Antibody Fv substitutions against an AsnC/Lrp domain protein

The target is the transcription regulator AsnC/Lrp ligand binding domain-containing protein from Aquificota.

Target sequence: MEEQLNETPIPFAELLKDIDVKEKSRAYILIEAEPALIPTIMEELAQIENVRSADVVTGIYDIIVFVEGENQNEIGRVVIRDINPIKGVKRATTCMVVEI

Starting Fv, numbered sequentially along VH and VL: VH: EVQLLESGGGLVQPGGSLRLSCAASGFTFSSYNMSWVRQAPGKGLEWVSSISARTGNIYYADSVKGRFTISRDNSKNTLYLQMNSLRAEDTAVYYCARDALPGEKDPSSLPVWGQGTTVTVSS VL: QAVLTQPASLSASPGASASLTCTLRSGISVSWRAIYWYQQKPGSPPQYLLRYLIDSYKQQGSGVPSRFSGSKDASANAGILLISGLQSEDEADYYCMIFHPGSKVFGGGTKLTVL

Folding the sequences together gives this model.
């Protein structure tokens, strides 16, 4: 249980602090866009700090955005506050990266 | 006529503070994103900070994070840059620039610049 | 490695053309990334010239002559500013800029000399 005399373990809170700083949540945001406004959307996405990359793609979606955040809630806030309001964004679907 | 006029530059010692102001006229100041860009003597352009009109998002260059604070007062049509813990490498001409109009179909970035104000950080 | 690389200097004759390059760092594609161009003369603030993303999404700055144009060289991963019909007043420093996450990044600038 407690090994104070032989080993002084790192407090659990300090260990969690280091792990939390190193671990980032990642997601792909699948955007359905108004075609005429895709250039405008790409310009606005390029400015968002959490957006690591954005690509115009073929298929049923128009833009795939790779985002990082401290946690799932931060990514959700980025989508709601910074991505969804961009003129021409019809729908943004968040696909969280599963870490195994 | 769109005009941006910076002020508040000067000579300051390392570790000191200065507050730059940028008086804007000729456009609806509250609608536009605004930026600060600097240029050290004999060097190129370096973006410093931006503030979004729509979202209120604030961005800083890594070189100034934690030391500089951008703000705006829409009632006074004025952009500010509070600079703390100044270093010799902060010596530059500081430009105020009008940035994009959020929601515009054909937005520009930094299409209008002020004349700049000079900051010298020296012992 | 710098995000944007521009040659430090370039010379060309009056009436000729100059092709100024702005090369993006490996890992940052010029595809679907707007390249902004600025001109700066000694003692003056920069002036916006143009933005180029694709031929159908480009913008000329106010009062900027049509002899200034933008393009891209995808194989070189670069934006290009073309100045045709060079005049002596085109002698200046030229900067490219792109958006980068949470930031804007300028190239180091190219000094264009018109001889």
């Amino acid at each position: 249980m407690e090994e104070q005399l032989n080993e002084t373990p790192i407090p659990f809170a300090e260990l969690l602090k280091d792990i939390d700083v190193k671990e980032k949540s990642r997601a792909y945001i699948l955007i359905e866009a108004e075609p005429a406004l895709i250039p405008t959307i790409m310009e606005e996405l390029a400015q968002i700090e959490n957006v690591r990359s954005a690509d115009v793609v073929t298929g049923i979606y128009d833009i795939i955005v790779f985002v990082e955040g401290e946690n799932q809630n931060e990514i959700g806030r980025v989508v709601i506050r910074d991505i969804n309001p961009i003129k021409g964004v019809k729908r943004a679907t968040t696909c969280m990266v599963v870490e195994i | 006529e769109v005009q941006l006029l910076e002020s508040g530059g000067g000579l300051v010692q390392p570790g000191g503070s200065l507050r730059l102001s940028c008086a804007a006229s000729g456009f609806t100041f509250s609608s536009y994103n605004m930026s600060w860009v600097r240029q050290a003597p004999g060097k190129g352009l370096e973006w410093v900070s931006s503030i979004s009109a729509r979202t209120g998002n604030i961005y800083y260059a890594d070189s100034v994070k934690g030391r500089f604070t951008i703000s705006r007062d829409n009632s006074k049509n004025t952009l500010y840059l509070q600079m703390n813990s100044l270093r010799a490498e902060d010596t530059a001409v500081y430009y105020c620039a009008r940035d994009a109009l959020p929601g515009e179909k054909d937005p520009s970035s930094l299409p209008v610049w002020g004349q700049g104000t000079t900051v010298t950080v020296s012992s | 490695q710098a995000v944007l690389t521009q040659p430090a200097s370039l010379s060309a004759s009056p009436g000729a053309s100059a092709s100024l390059t702005c090369t993006l760092r490996s890992g940052i594609s010029v595809s679907w990334r707007a390249i902004y161009w600025y001109q700066q003369k000694p003692g003056s603030p920069p002036q916006y010239l143009l933005r180029y993303l694709i031929d159908s999404y480009k913008q000329q700055g106010s009062g900027v002559p049509s002899r200034f144009s933008g393009s891209k060289d995808a194989s070189a991963n670069a934006g290009i500013l073309l100045i045709s019909g060079l005049q002596s007043e085109d002698e200046a420093d030229y900067y490219c800029m792109i958006f980068h996450p949470g930031s804007k990044v300028f190239g180091g600038g190219t000094k264009l000399t018109v001889l």

None of these binders has been made or assayed; all structures and binding effects are predictions.

1. VH glycine 103 to asparagine, placed in the parent (the best design so far), shifts predicted binding unfavorably. The glycine grazes target Glu44 and Lys87, whereas the asparagine brushes Leu37. The pose moves: VH Asn57 loses its hydrogen bond to target Asp82, and VL Trp32 trades target Val56 for Ala46, Val51 and Ser53. A side chain may fit poorly here.

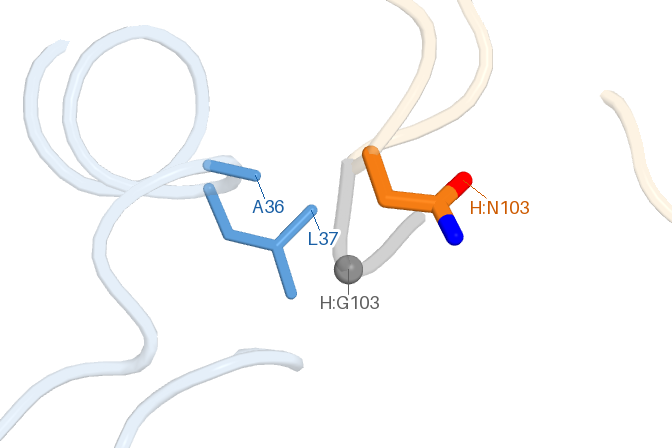
VH glycine 103 (gray) to asparagine (orange) near target Ala36 and Leu37 (blue), with the old binder overlaid on the new pose. Only one of the repeated predictions is pictured each time, with dashes for its possible hydrogen bonds; the text counts only contacts that most of the models share.

2. With VL proline 101 to arginine, the binder is predicted to hold the target more firmly. Proline rests against target Glu49. Arginine hydrogen-bonds to that residue's backbone and forms a salt bridge with target Glu68, apparently outweighing repulsion from target Arg52, which it lies against. This mutant becomes the parent.

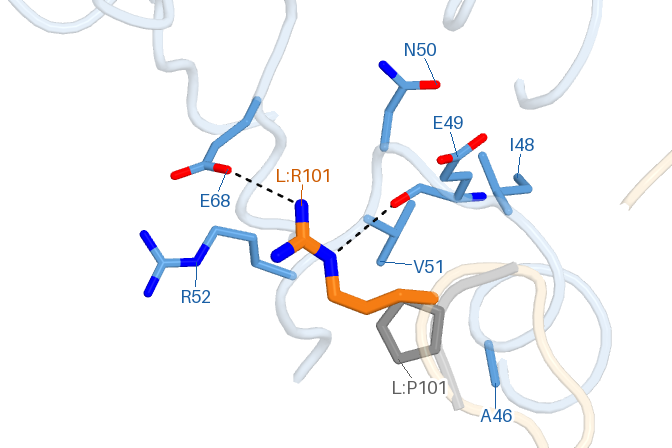
VL proline 101 to arginine, with target Glu49, Arg52 and Glu68.

3. For this binder, VL arginine 33 to proline with VL arginine 101 to alanine greatly hinders predicted binding. No reliable pose emerges. VL Arg33 has no stable target contact, but proline may distort its loop, and alanine cannot pair with target Glu68. The parent stays.

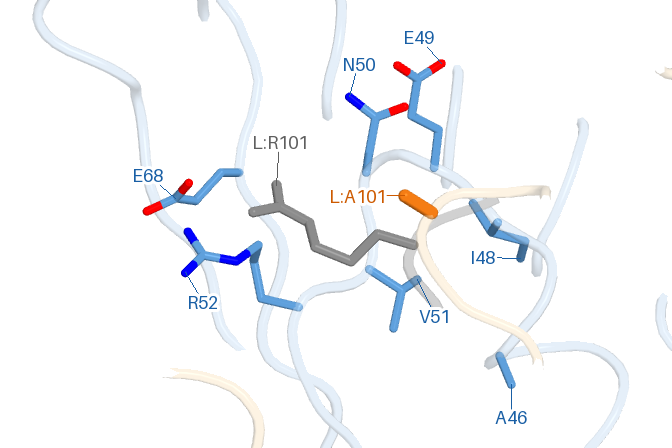
VL arginine 101 to alanine, with target Glu49, Arg52 and Glu68.

4. VL arginine 101 to lysine with VL glycine 102 to isoleucine is predicted to weaken binding sharply. The mutant cannot be placed with confidence. Lysine keeps the charge but not arginine's hydrogen-bonding geometry, and isoleucine may crowd target residues 46 to 49, which the glycine only skims. Neither is kept.

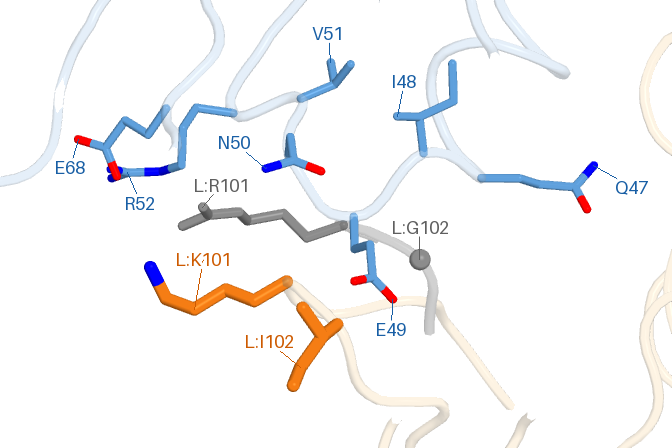
VL arginine 101 to lysine and glycine 102 to isoleucine, with target Gln47, Glu49 and Glu68.

5. The mutant combining VH tyrosine 59 to histidine and VL leucine 53 to glycine is modelled to bind far worse. Its pose is uncertain. VH Tyr59 only brushes target Gln47, while VL Leu53 covers target Pro39, so lost hydrophobic packing is a plausible cause. Both are dropped.

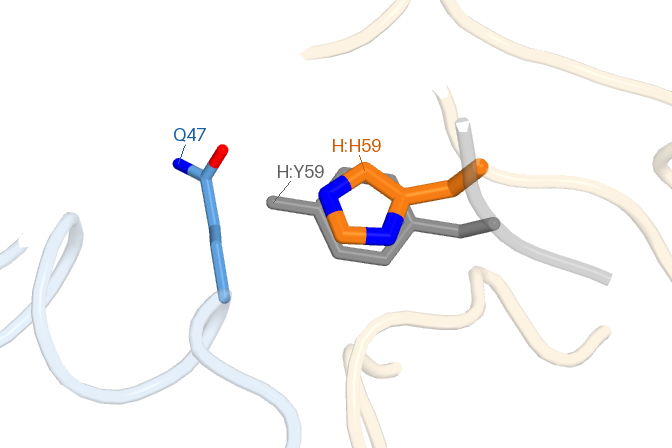
VH tyrosine 59 to histidine beside target Gln47.

6. The expected effect of VL isoleucine 54 to valine with VL glycine 102 to histidine is much weaker binding. No dependable complex results. Valine trims a marginal contact with target Pro39, while histidine adds bulk beside target residues 46 to 49, where room may be scarce. The parent stands.

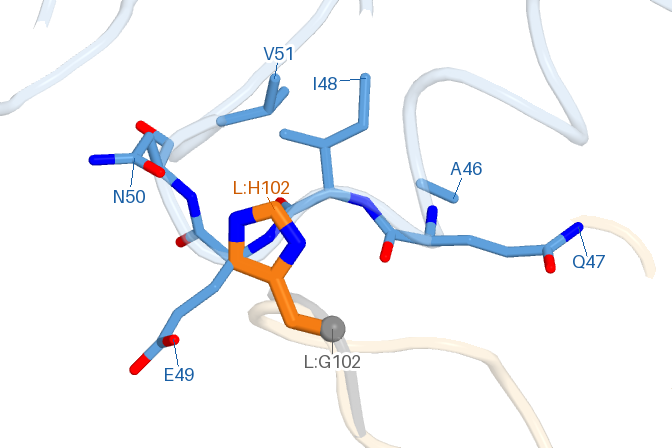
VL glycine 102 to histidine, overlaid on the earlier pose, with target Ala46 through Val51.

7. VL isoleucine 54 to leucine and VL serine 103 to alanine, placed in the parent, shift predicted binding favorably. Before and after, position 54 just reaches target Pro39 and position 103 makes no lasting contact, so these contacts do not explain the gain. Both carry forward.

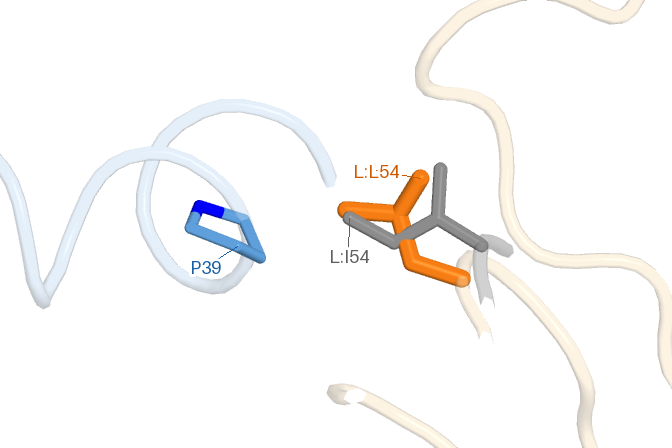
VL isoleucine 54 to leucine beside target Pro39.

8. With VL tyrosine 36 to proline and VL glycine 102 to tyrosine, the binder is predicted to hold the target far less firmly. Its placement is unresolved. Proline cannot supply the tyrosine's hydrogen bond to target Glu43, and a ring at 102 may disturb the backbone hydrogen bond that glycine now makes with target Ala46. Neither is retained.

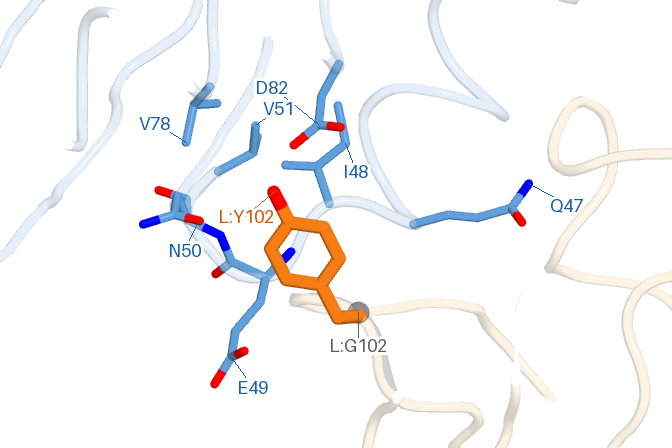
VL glycine 102 to tyrosine, overlaid on the earlier pose, with target Gln47, Glu49 and Asp82.

9. For this binder, VH serine 52 to leucine with VH alanine 100 to tyrosine helps predicted binding. Neither old residue engages the target, nor does the leucine. The tyrosine, the likelier contributor, lies along target Glu43, Glu44 and Gln47 and hydrogen-bonds to Glu43. Elsewhere, VH Tyr59 meets target Glu49, VL Arg51 forms a salt bridge with target Glu43, and VL Tyr57 hydrogen-bonds to target Thr40. This is the new parent.

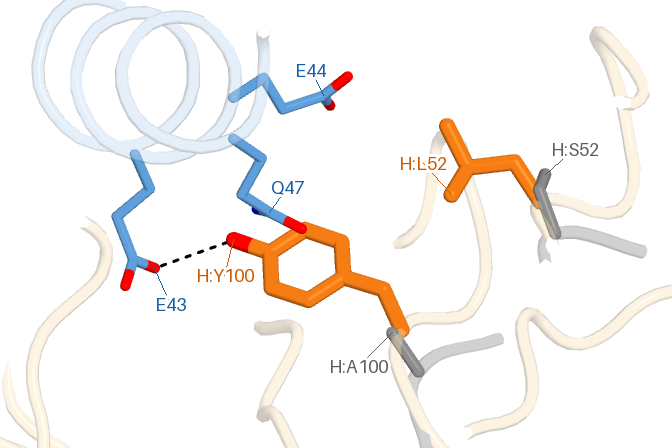
VH alanine 100 to tyrosine and serine 52 to leucine, with target Glu43, Glu44 and Gln47.

10. VL arginine 51 to asparagine with VL arginine 101 to glutamate is predicted to weaken binding greatly. No convincing pose is found. Asparagine lacks the charge that pairs with target Glu43. VL Arg101 now contacts target Ala46 and Arg52; glutamate might suit Arg52 but be repelled by nearby Glu49 and Glu68. The parent stays.

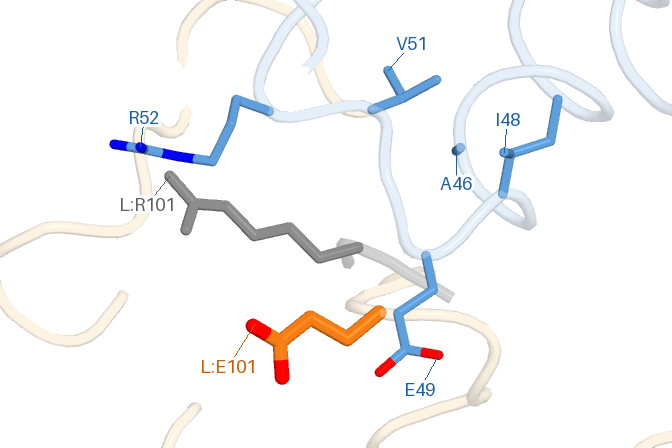
VL arginine 101 to glutamate, with target Ala46, Glu49 and Arg52.

11. The mutant combining VL tyrosine 57 to glycine and VL glycine 102 to tyrosine is computed to bind far worse. Its geometry is uncertain. Glycine removes a side chain that covers target Pro39 and hydrogen-bonds to Thr40 and Glu43, while bulk at 102 may again obstruct the approach to target Ala46. Both are discarded.

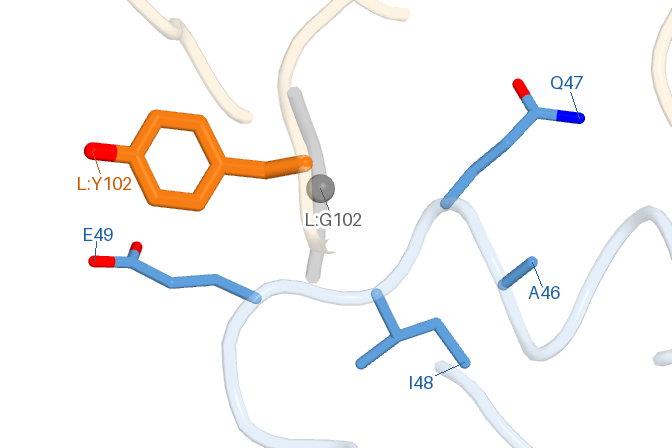
VL glycine 102 to tyrosine, with target Ala46 through Glu49.

12. The predicted effect of VL tryptophan 32 to glutamine with VL tyrosine 57 to phenylalanine is much weaker binding. Tryptophan spans hydrophobic target Ile38, Pro39, Met42 and Val56; glutamine keeps only Val56, adding a hydrogen bond to its backbone. Phenylalanine retains target Pro39 but has no hydroxyl for Thr40 and Glu43. Other contacts rearrange, including loss of the bond between VL Arg101 and target Ala46. The parent stands.

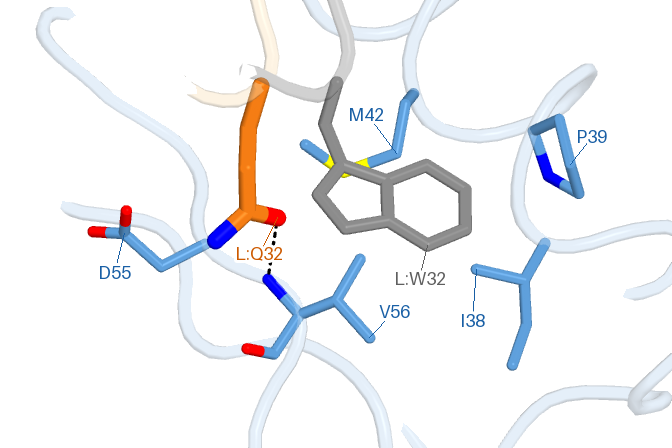
VL tryptophan 32 to glutamine, with target Ile38, Pro39, Met42 and Val56.

13. VH tyrosine 100 to glutamine and VL arginine 101 to proline, placed in the parent, shift predicted binding very unfavorably. Glutamine replaces broad aromatic packing with a hydrogen bond to target Gln47. Proline settles against target Glu49, and VL residues 101 and 102 lose their backbone bonds to target Ala46. Neither substitution carries forward.

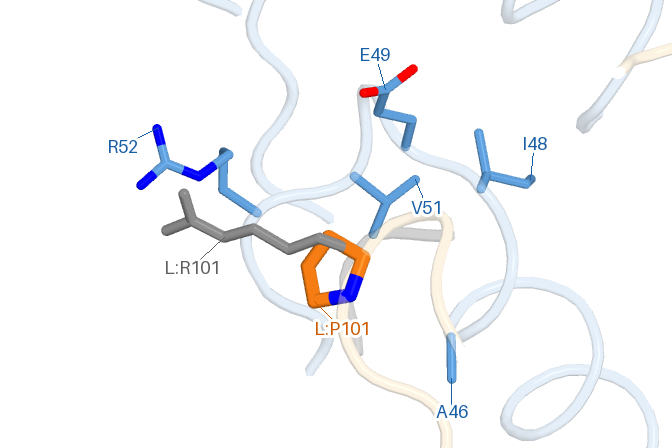
VL arginine 101 to proline, with target Ala46, Glu49 and Arg52.

14. With VL arginine 51 to serine and VL arginine 101 to asparagine, the binder is expected to hold the target far less firmly. No trustworthy pose appears. Removing positive charges, including the partner of target Glu43, probably makes a poorer match to this acidic surface. The parent stays.

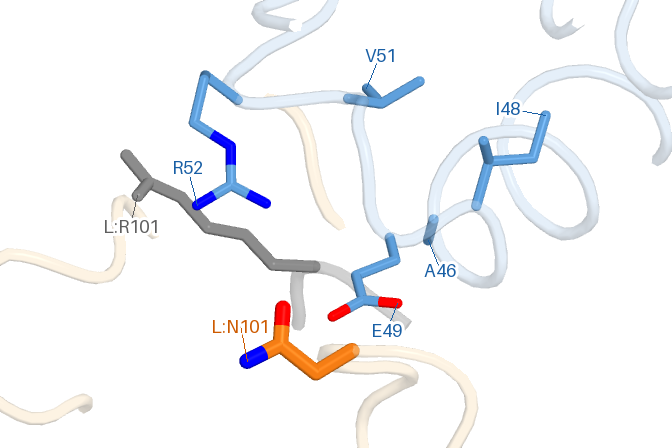
VL arginine 101 to asparagine, with target Ala46, Glu49 and Arg52.

15. For this binder, VH threonine 55 to isoleucine with VH glycine 103 to proline hinders predicted binding. Isoleucine gives up faint contacts with target Arg81 and Asp82. Proline sits more fully against target Lys87 than glycine does, but may restrict a loop that needs flexibility. Both are dropped.

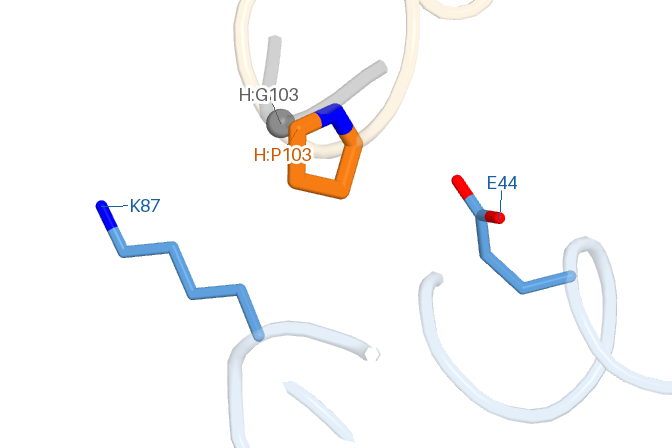
VH glycine 103 to proline, with target Glu44 and Lys87.

16. VH tyrosine 59 to isoleucine with VL lysine 104 to histidine is predicted to strengthen binding. Isoleucine only grazes target Glu49, where tyrosine packs, and histidine loses lysine's light touch on target Gln47. VH Gly103 gains a backbone hydrogen bond to target Glu44, VL Tyr57 exchanges its bond to target Thr40 for packing, and VL Arg51 loses its salt bridge. These mixed changes offer no clear explanation. The mutant becomes the parent.

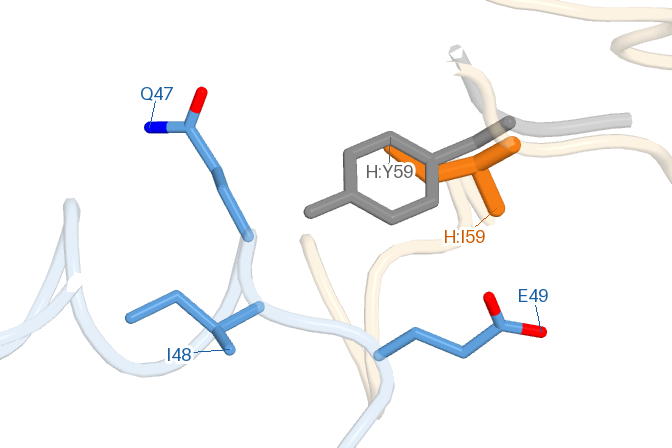
VH tyrosine 59 to isoleucine, with target Gln47, Ile48 and Glu49.

17. The mutant combining VH tyrosine 100 to phenylalanine and VL tyrosine 36 to histidine is modelled to bind far worse. Phenylalanine keeps target Glu43 and Gln47 but loses Glu44. Histidine, perhaps too short, gives up the hydrogen bond to target Glu43, and VL Arg101 loses its bond to target Ala46. Neither is kept.

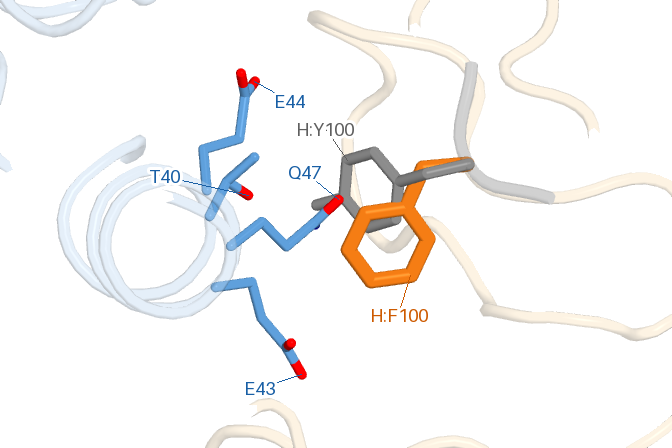
VH tyrosine 100 to phenylalanine, with target Glu43, Glu44 and Gln47.

18. The computed effect of VH tyrosine 100 to arginine with VL tyrosine 57 to lysine is much weaker binding. Arginine pairs with target Glu43 and bonds to Gln47, but target Glu44 loses its contacts with VH residues 54, 100 and 103. Lysine keeps target Pro39 without Thr40 or Glu43. Added charge apparently cannot replace the rings, and the parent stands.

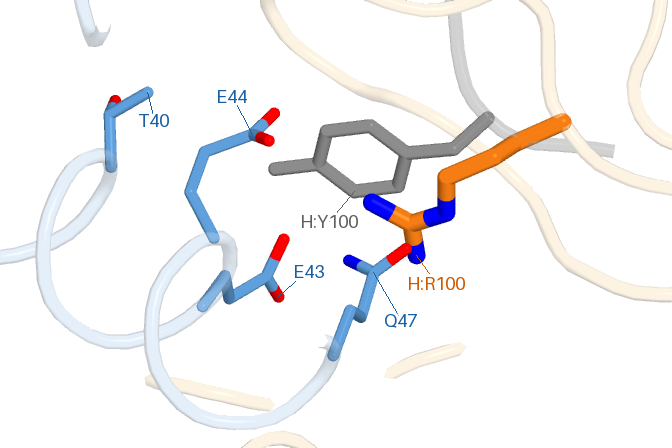
VH tyrosine 100 to arginine, with target Glu43, Glu44 and Gln47.

The best design is mutant 16, predicted to bind far better than the start, with a confidently modelled interface. It carries VH Leu52, Ile59 and Tyr100, and VL Leu54, Arg101, Ala103 and His104.

Final sequence: VH: EVQLLESGGGLVQPGGSLRLSCAASGFTFSSYNMSWVRQAPGKGLEWVSSILARTGNIIYADSVKGRFTISRDNSKNTLYLQMNSLRAEDTAVYYCARDYLPGEKDPSSLPVWGQGTTVTVSS VL: QAVLTQPASLSASPGASASLTCTLRSGISVSWRAIYWYQQKPGSPPQYLLRYLLDSYKQQGSGVPSRFSGSKDASANAGILLISGLQSEDEADYYCMIFHRGAHVFGGGTKLTVL

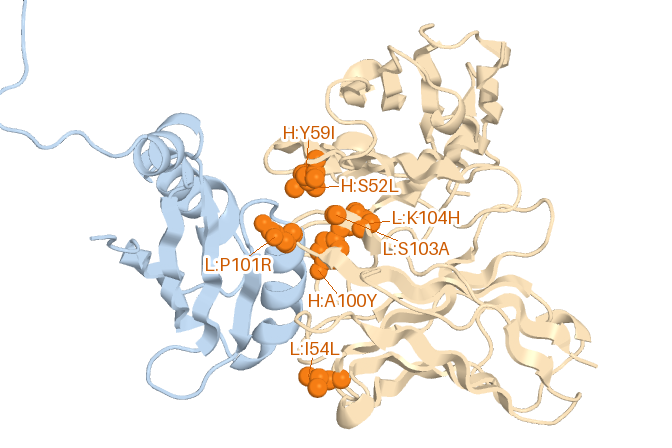
The final complex, with the target pale blue, the binder pale orange and substituted side chains as orange spheres.

The predictions favor aromatic coverage of the target helix from Ile38 to Gln47. VL Trp32 and Leu53 cover the hydrophobic patch around target Pro39, tyrosines at VH 100, VL 36 and VL 57 surround target Glu43, and VL Phe99 meets target Ala46 and Gln47. They also favor basic partners for target Glu44, Glu49 and Glu68, supplied respectively by VH Arg54, VH Lys65 and VL Arg101, with VH Asn57 bonding to target Asp82. Glycines at VH 103 and VL 102 bring the backbone within hydrogen-bonding reach of the helix. The predictions disfavor enlarging those glycines, replacing the tryptophan or those tyrosines, and removing the arginine at VL 101, though most of this evidence comes from paired substitutions whose effects cannot be separated.